The target is the pilus assembly protein PilZ from Pseudomonas marincola.

Target sequence: MDERRQQNRYNTELQLEVYDLHSEEYLGRVVDLSSEGFMLFCNTEIAVDSIIAGRLKCAQTIEGLSDITFGAECLWSRPGADGQHGWAGFHIIDLAEEHEATLQALLKLH

Starting binder, a 74-residue minibinder: RLRRRLRRLQEYMAARMEELGLPTDGLSPFFDALLKHVDAGDFTADFARRALSQAAVDNKYYFLFARIIRRFFQ

Folding the sequences together gives this model.
Amino acid sequence: MDERRQQNRYNTELQLEVYDLHSEEYLGRVVDLSSEGFMLFCNTEIAVDSIIAGRLKCAQTIEGLSDITFGAECLWSRPGADGQHGWAGFHIIDLAEEHEATLQALLKLH
Amino acid sequence: RLRRRLRRLQEYMAARMEELGLPTDGLSPFFDALLKHVDAGDFTADFARRALSQAAVDNKYYFLFARIIRRFFQ
Repeated sequence: MDERRQQNRYNTELQLEVYDLHSEEYLGRVVDLSSEGFMLFCNTEIAVDSIIAGRLKCAQTIEGLSDITFGAECLWSRPGADGQHGWAGFHIIDLAEEHEATLQALLKLH
Repeated sequence: RLRRRLRRLQEYMAARMEELGLPTDGLSPFFDALLKHVDAGDFTADFARRALSQAAVDNKYYFLFARIIRRFFQ
């Protein structure tokens, strides 16, 4: 079994949320995560090619696991059927070295 | 599309450096040089990598700068 494919993805059982780093506005919930990016189910329209500064928070309290701050470019954006929600894919371009270990730990949780 | 992506990256970098209390006066010359190559039609991934390599040596904020640019063109 190819363990690397499974280690680099998580399922949606973790409640990971993204907030704008500066305004603290809730942007959405993570529905897919990898070492290089994430997909967001979001309450607001996010422009393709925009770069956000964000905070990734786990809604569950997990000992030894802190919030991650990052920068990410929106690669694509897709509206949902209700017109108020949508999906967006992001490429992480800015991640501090101390947060890289935290991201890997998140990728291993179910 | 590349021109817009680079402008947004420059804005992000400037805000990031201000947040860290770092000088931002080197960003405009660097990004202006990149955009000149985009406008001339000779911007390449190799050019961007060489520019990053030269910027990353011996400076903390150049390491941040280089790492972000490298991921951006990944």

Every structure and every effect on binding described here is a computed prediction, not a measurement.

The first trial changes the binder's Y to K at position 62 and L to Q at position 64. With this pair included, the binder is predicted to outbind the starting design. Neither old residue has a steady hold on the target, nor does K62, but Q64 just reaches the target's D94. A polar amide may suit that acidic neighbor better than leucine, though the contact is faint and either substitution could be responsible. This becomes the working design.

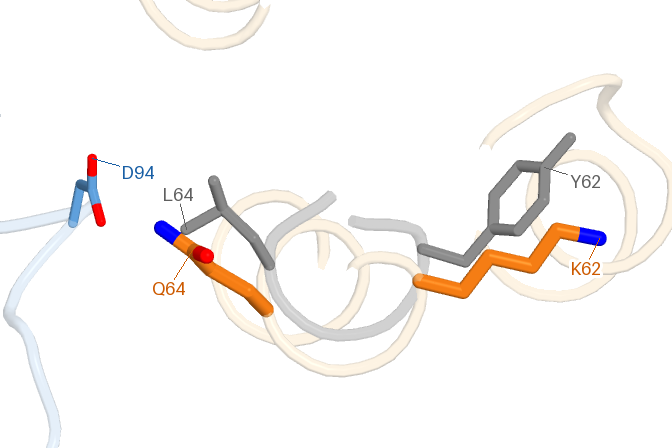
L to Q at position 64 and Y to K at position 62, with target D94; old side chains are gray, new ones orange and target residues blue. Throughout, dashed lines are the polar contacts of just the one model drawn; the text follows the consensus of the predictions, so the two can differ.

Next come R to F at position 1 and I to Y at position 68. The predicted verdict is much weaker binding than the working design, with no reliable placement on the target. In the working design, R1 forms a salt bridge with target D49, and I68 rests against target D94. Phenylalanine cannot pair with a charge, and tyrosine may be too bulky. We keep neither.

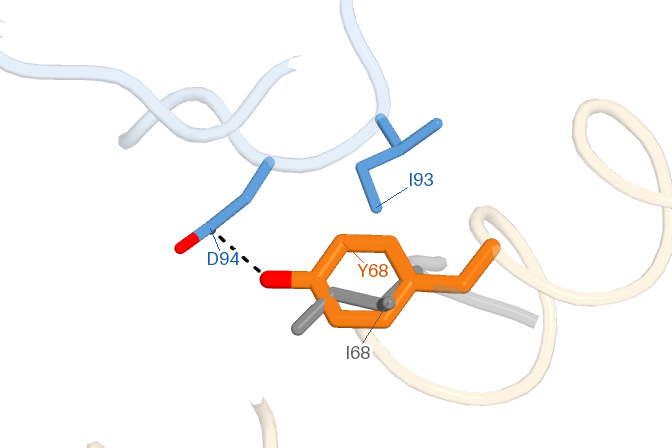
I to Y at position 68, with target I93 and D94.

Now take R to N at position 8 and D to T at position 42. Here predicted binding holds steady. N8 keeps arginine's contact with target I51 and adds a hydrogen bond to the backbone of target D49, while position 42 stays out of contact. A long, charged side chain seems unnecessary at position 8, but the working design stays as it is.

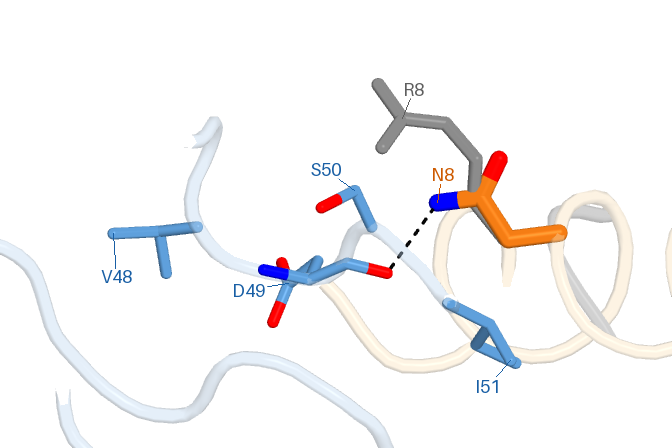
R to N at position 8, with target V48, D49, S50 and I51.

We try R to H at position 4, R to W at position 8 and I to W at position 68. In the modelled complex, this variant binds far less favorably and finds no dependable pose. Histidine, mostly neutral, is a poor replacement in R4's salt bridge with target D49, and the tryptophans may crowd the surfaces around target I51 and D94. All three are dropped.

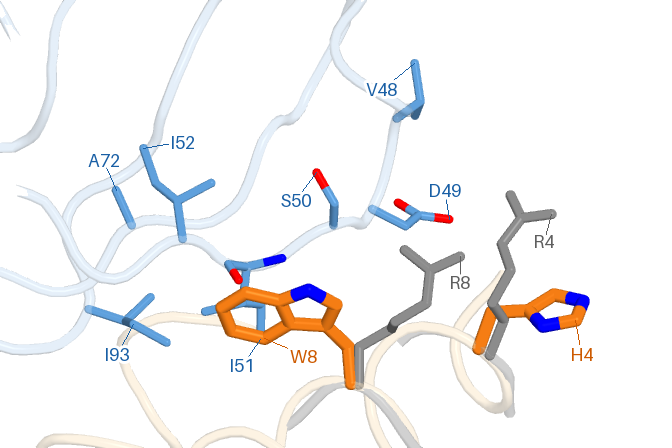
R to W at position 8 and R to H at position 4, laid onto the earlier pose, with target residues including D49, S50 and I51.

Following R to Y at position 4 and Y to K at position 12, predicted binding is severely impaired, and the model cannot settle on a pose. Besides R4's bridge to target D49, this gives up a ring that lies across target I51, A53, G71 and D94 and hydrogen-bonds to D94. A flexible lysine probably covers that largely nonpolar patch poorly. We set the pair aside.

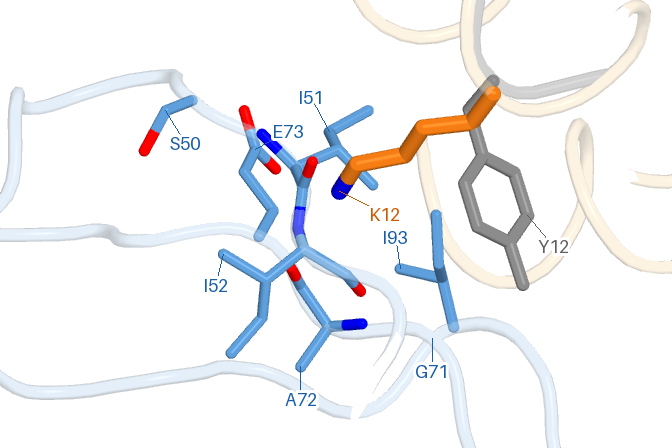
Y to K at position 12, laid onto the earlier pose, with target residues including I51 and G71.

With R to Y at position 5, L to F at position 9 and R to N at position 71, the binder is expected to fall far short of the working design. No trustworthy complex emerges. The original R5 pairs with target E73, L9 sits on target I51, and R71 lies along target I93 while pairing with E100. Losing two charges and enlarging a packed side chain could each do harm, and none is kept.

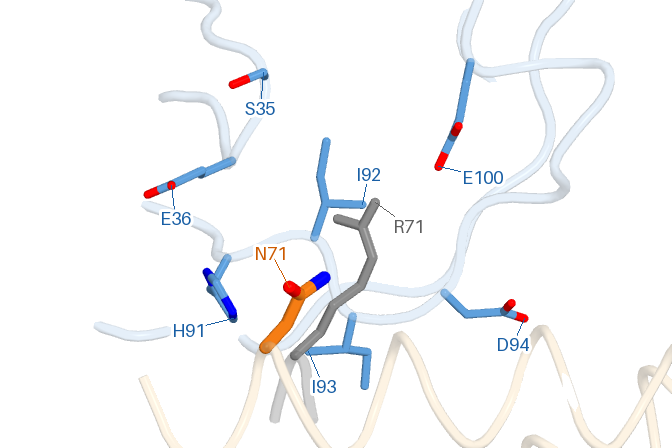
R to N at position 71, with target residues including H91, I93 and E100.

For Y to R at position 12 and R to E at position 67, the prediction is greatly weakened binding, without a credible pose. The tyrosine ring goes again. R67 normally hydrogen-bonds to the backbone of target L95 and pairs with target E100, so glutamate would set acid near acid. The working design stands.

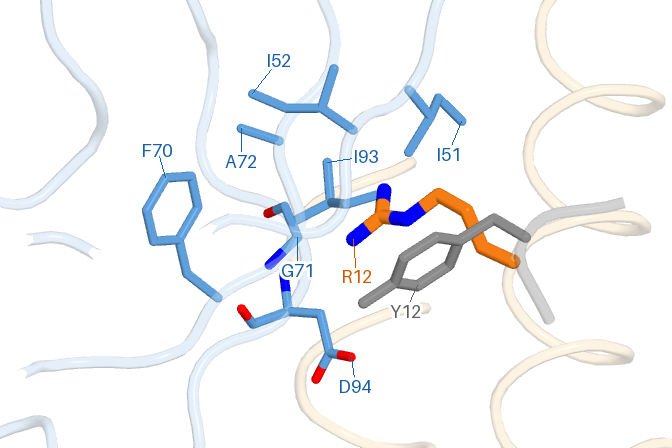
Y to R at position 12, laid onto the earlier pose, with target residues including I51, G71 and D94.

Consider R to K at position 4 and R to H at position 5. Here predicted binding drops sharply. K4 keeps its charge but loses the bridge to target D49. H5 hydrogen-bonds to D49 but gives up target E73, and the binder's R1 lets go of D49 too. Arginine's reach and broad charged tip may be what holds this network together, so both arginines stay.

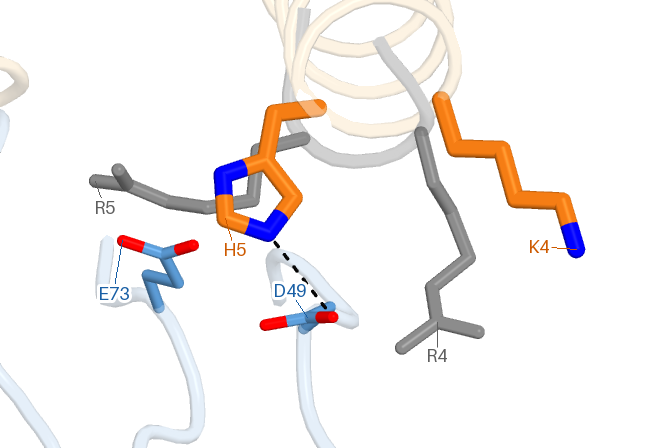
R to H at position 5 and R to K at position 4, with target D49 and E73.

The next trial makes L to V at position 9 and E to Q at position 19. As modelled, the variant binds much less favorably and is not kept. V9 still contacts target I51, while Q19 loses glutamate's hydrogen bond to target H22 and only grazes L21 and H22. Valine is shorter and less suited to a helix, which may matter, but the contacts alone hardly explain so large a fall.

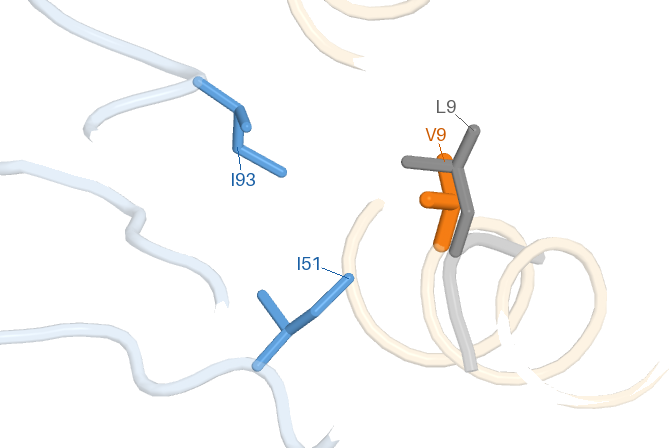
L to V at position 9, with target I51 and I93.

After Y to G at position 12 and R to W at position 71, the computed complex shows badly impaired binding and no convincing arrangement. Glycine leaves nothing to cover target I51, A53 and G71, and may loosen the binder's first helix. Tryptophan cannot replace R71's salt bridge with target E100. Both are discarded.

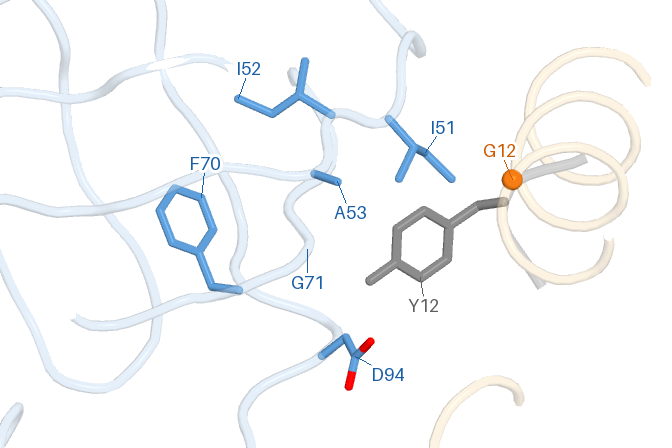
Y to G at position 12, laid onto the earlier pose, with target residues including I51, A53, G71 and D94.

With V to I at position 57 and Y to L at position 61, the binder is predicted to outperform the working design. Neither position steadily touches the target, before or after. Elsewhere, the binder's Q64 gains a hydrogen bond to target D94, and its I68 meets target I93. The fourth helix may be seated better, but those contacts also appear in the third trial without a gain, so the cause is unclear. We carry both substitutions forward.

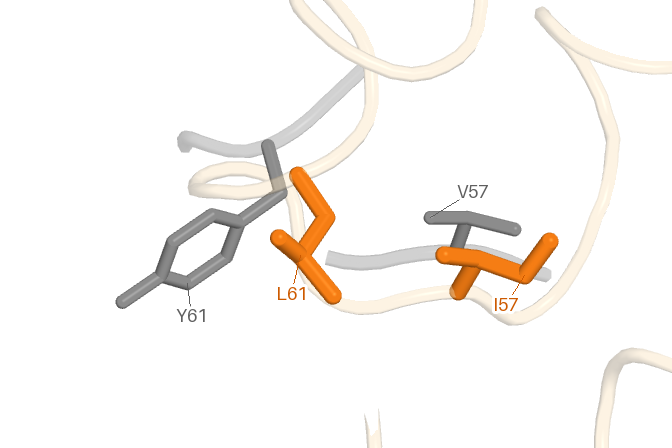
V to I at position 57 and Y to L at position 61, with no target residue close enough to draw.

Next are R to M at position 1, R to E at position 67 and Q to M at position 74. The predicted result is weaker binding. M1 loses the salt bridge to target D49, and E67 loses the links to target L95 and E100, while position 74 remains a marginal contact. The binder's Q64 also loses its hydrogen bond. Less positive charge facing an acidic surface is a plausible cause, and the working design stays.

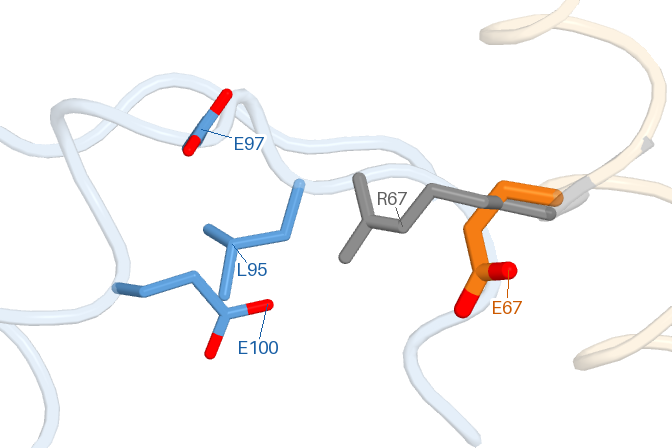
R to E at position 67, with target L95, E97 and E100.

We turn to R to Q at position 16 and R to W at position 71. Here computed binding falls steeply. Q16 gives up the salt bridge to target D94. W71 loses target E100 but touches I51, E73, H91 and I93, and hydrogen-bonds to E73. Meanwhile the pose shifts, and the binder's R1 and R5 lose contacts with target D49. The large ring's new contacts may come at the expense of the overall fit. Neither substitution is retained.

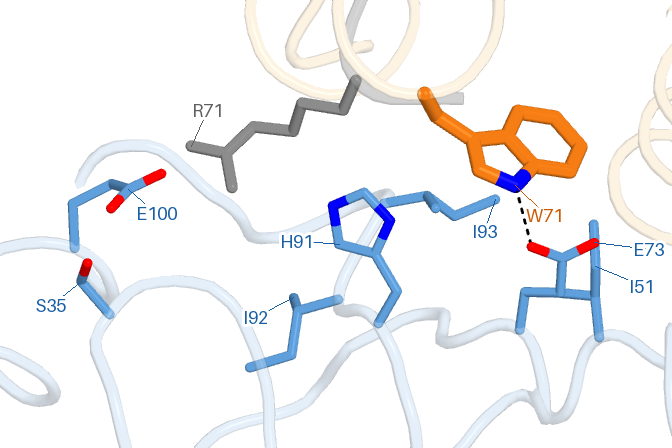
R to W at position 71, with target residues including I51, E73, H91, I93 and E100.

Now we make Y to F at position 12, E to L at position 19 and R to V at position 67. In the predicted complex, this variant binds less favorably, and we leave it behind. F12 preserves tyrosine's packing but cannot hydrogen-bond to target D94. L19 still touches target H22 without a hydrogen bond, and V67 loses target L95 and E100. The surviving ring may preserve the pose, while the lost polar contacts together could explain the decline.

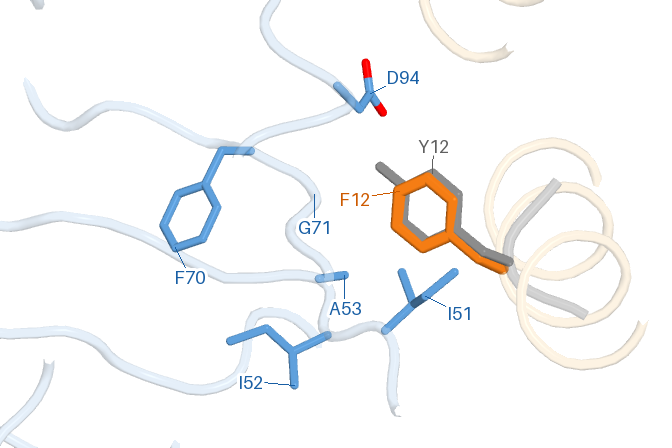
Y to F at position 12, with target residues including I51, A53, G71 and D94.

Following R to N at position 8 and K to D at position 36, predicted binding is essentially unchanged. N8 gives up arginine's contact with target S50, stays on I51 and again hydrogen-bonds to the backbone of D49. Position 36 makes no steady contact with either charge, which probably explains its tolerance. The working design remains.

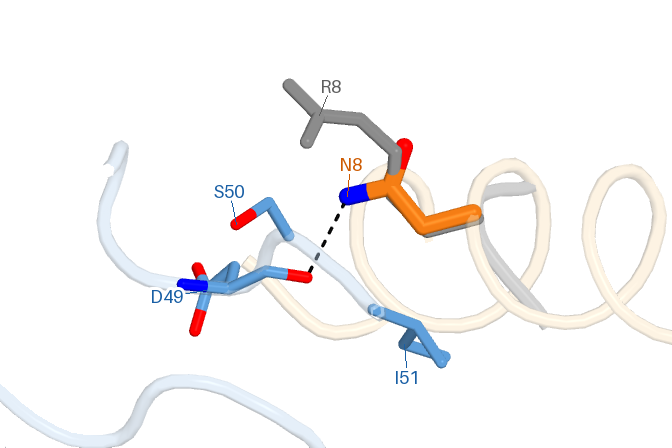
R to N at position 8, with target D49, S50 and I51.

With R to N at position 8, F to R at position 63 and Q to K at position 64, the binder is expected to outbind the working design. N8 repeats its backbone hydrogen bond, and position 63 stays off the target. K64 turns glutamine's hydrogen bond with target D94 into a salt bridge. The binder's R16 switches from D94 to target H22, and its R67 releases target L95 and E100. Since N8 has been neutral in other pairings, the new bridge is an appealing explanation, though R63 may contribute. All three are kept.

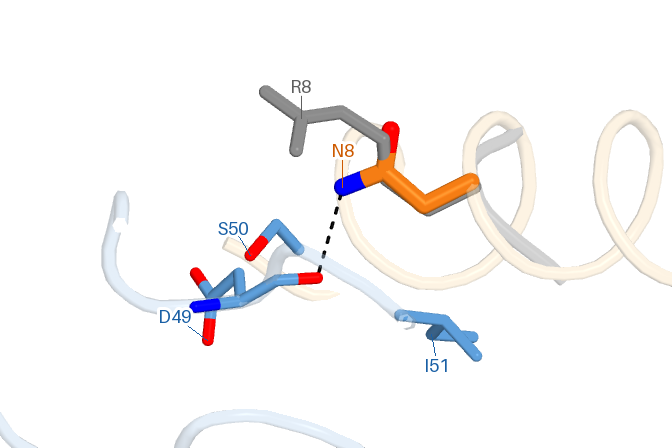
R to N at position 8, with target D49, S50 and I51.

That gives the best design overall, predicted to bind far better than the start, with a confidently modelled interface. It carries N8, I57, L61, K62, R63 and K64.

Final sequence: RLRRRLRNLQEYMAARMEELGLPTDGLSPFFDALLKHVDAGDFTADFARRALSQAAIDNKLKRKFARIIRRFFQ

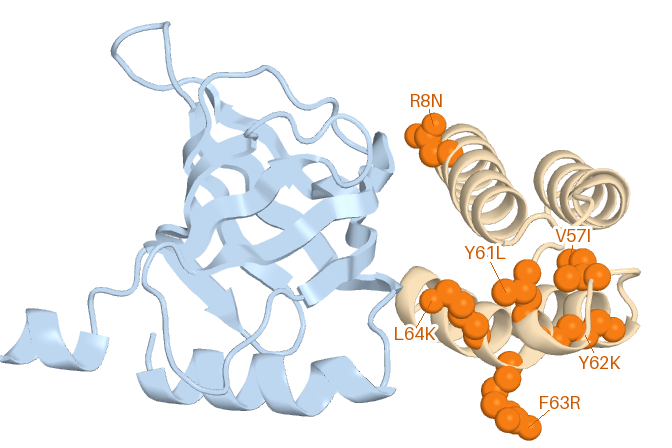
The whole final complex, with the target pale blue, the binder pale orange and side chains that differ from the start as orange spheres.

So what does PilZ want? Bearing in mind that substitutions always come in groups, the predictions favor a nonpolar center ringed by positive charge. The binder's Y12 covers target I51, A53 and G71 and hydrogen-bonds to D94, while its L9, I68 and F72 cover the patch formed by target I51 and I93. Around them, arginines at binder positions 1, 4 and 5 meet target D49 and E73, K64 meets D94, and R71 meets E100. The binder's R16 and E19 hydrogen-bond to target H22, and position 8 accepts a small amide.

The predictions argue against losing the tyrosine at position 12, resizing L9, placing large aromatics at 68 or 71, or replacing the arginines near target D49. They also disfavor glutamate or valine at 67, although R67's own contacts appear dispensable.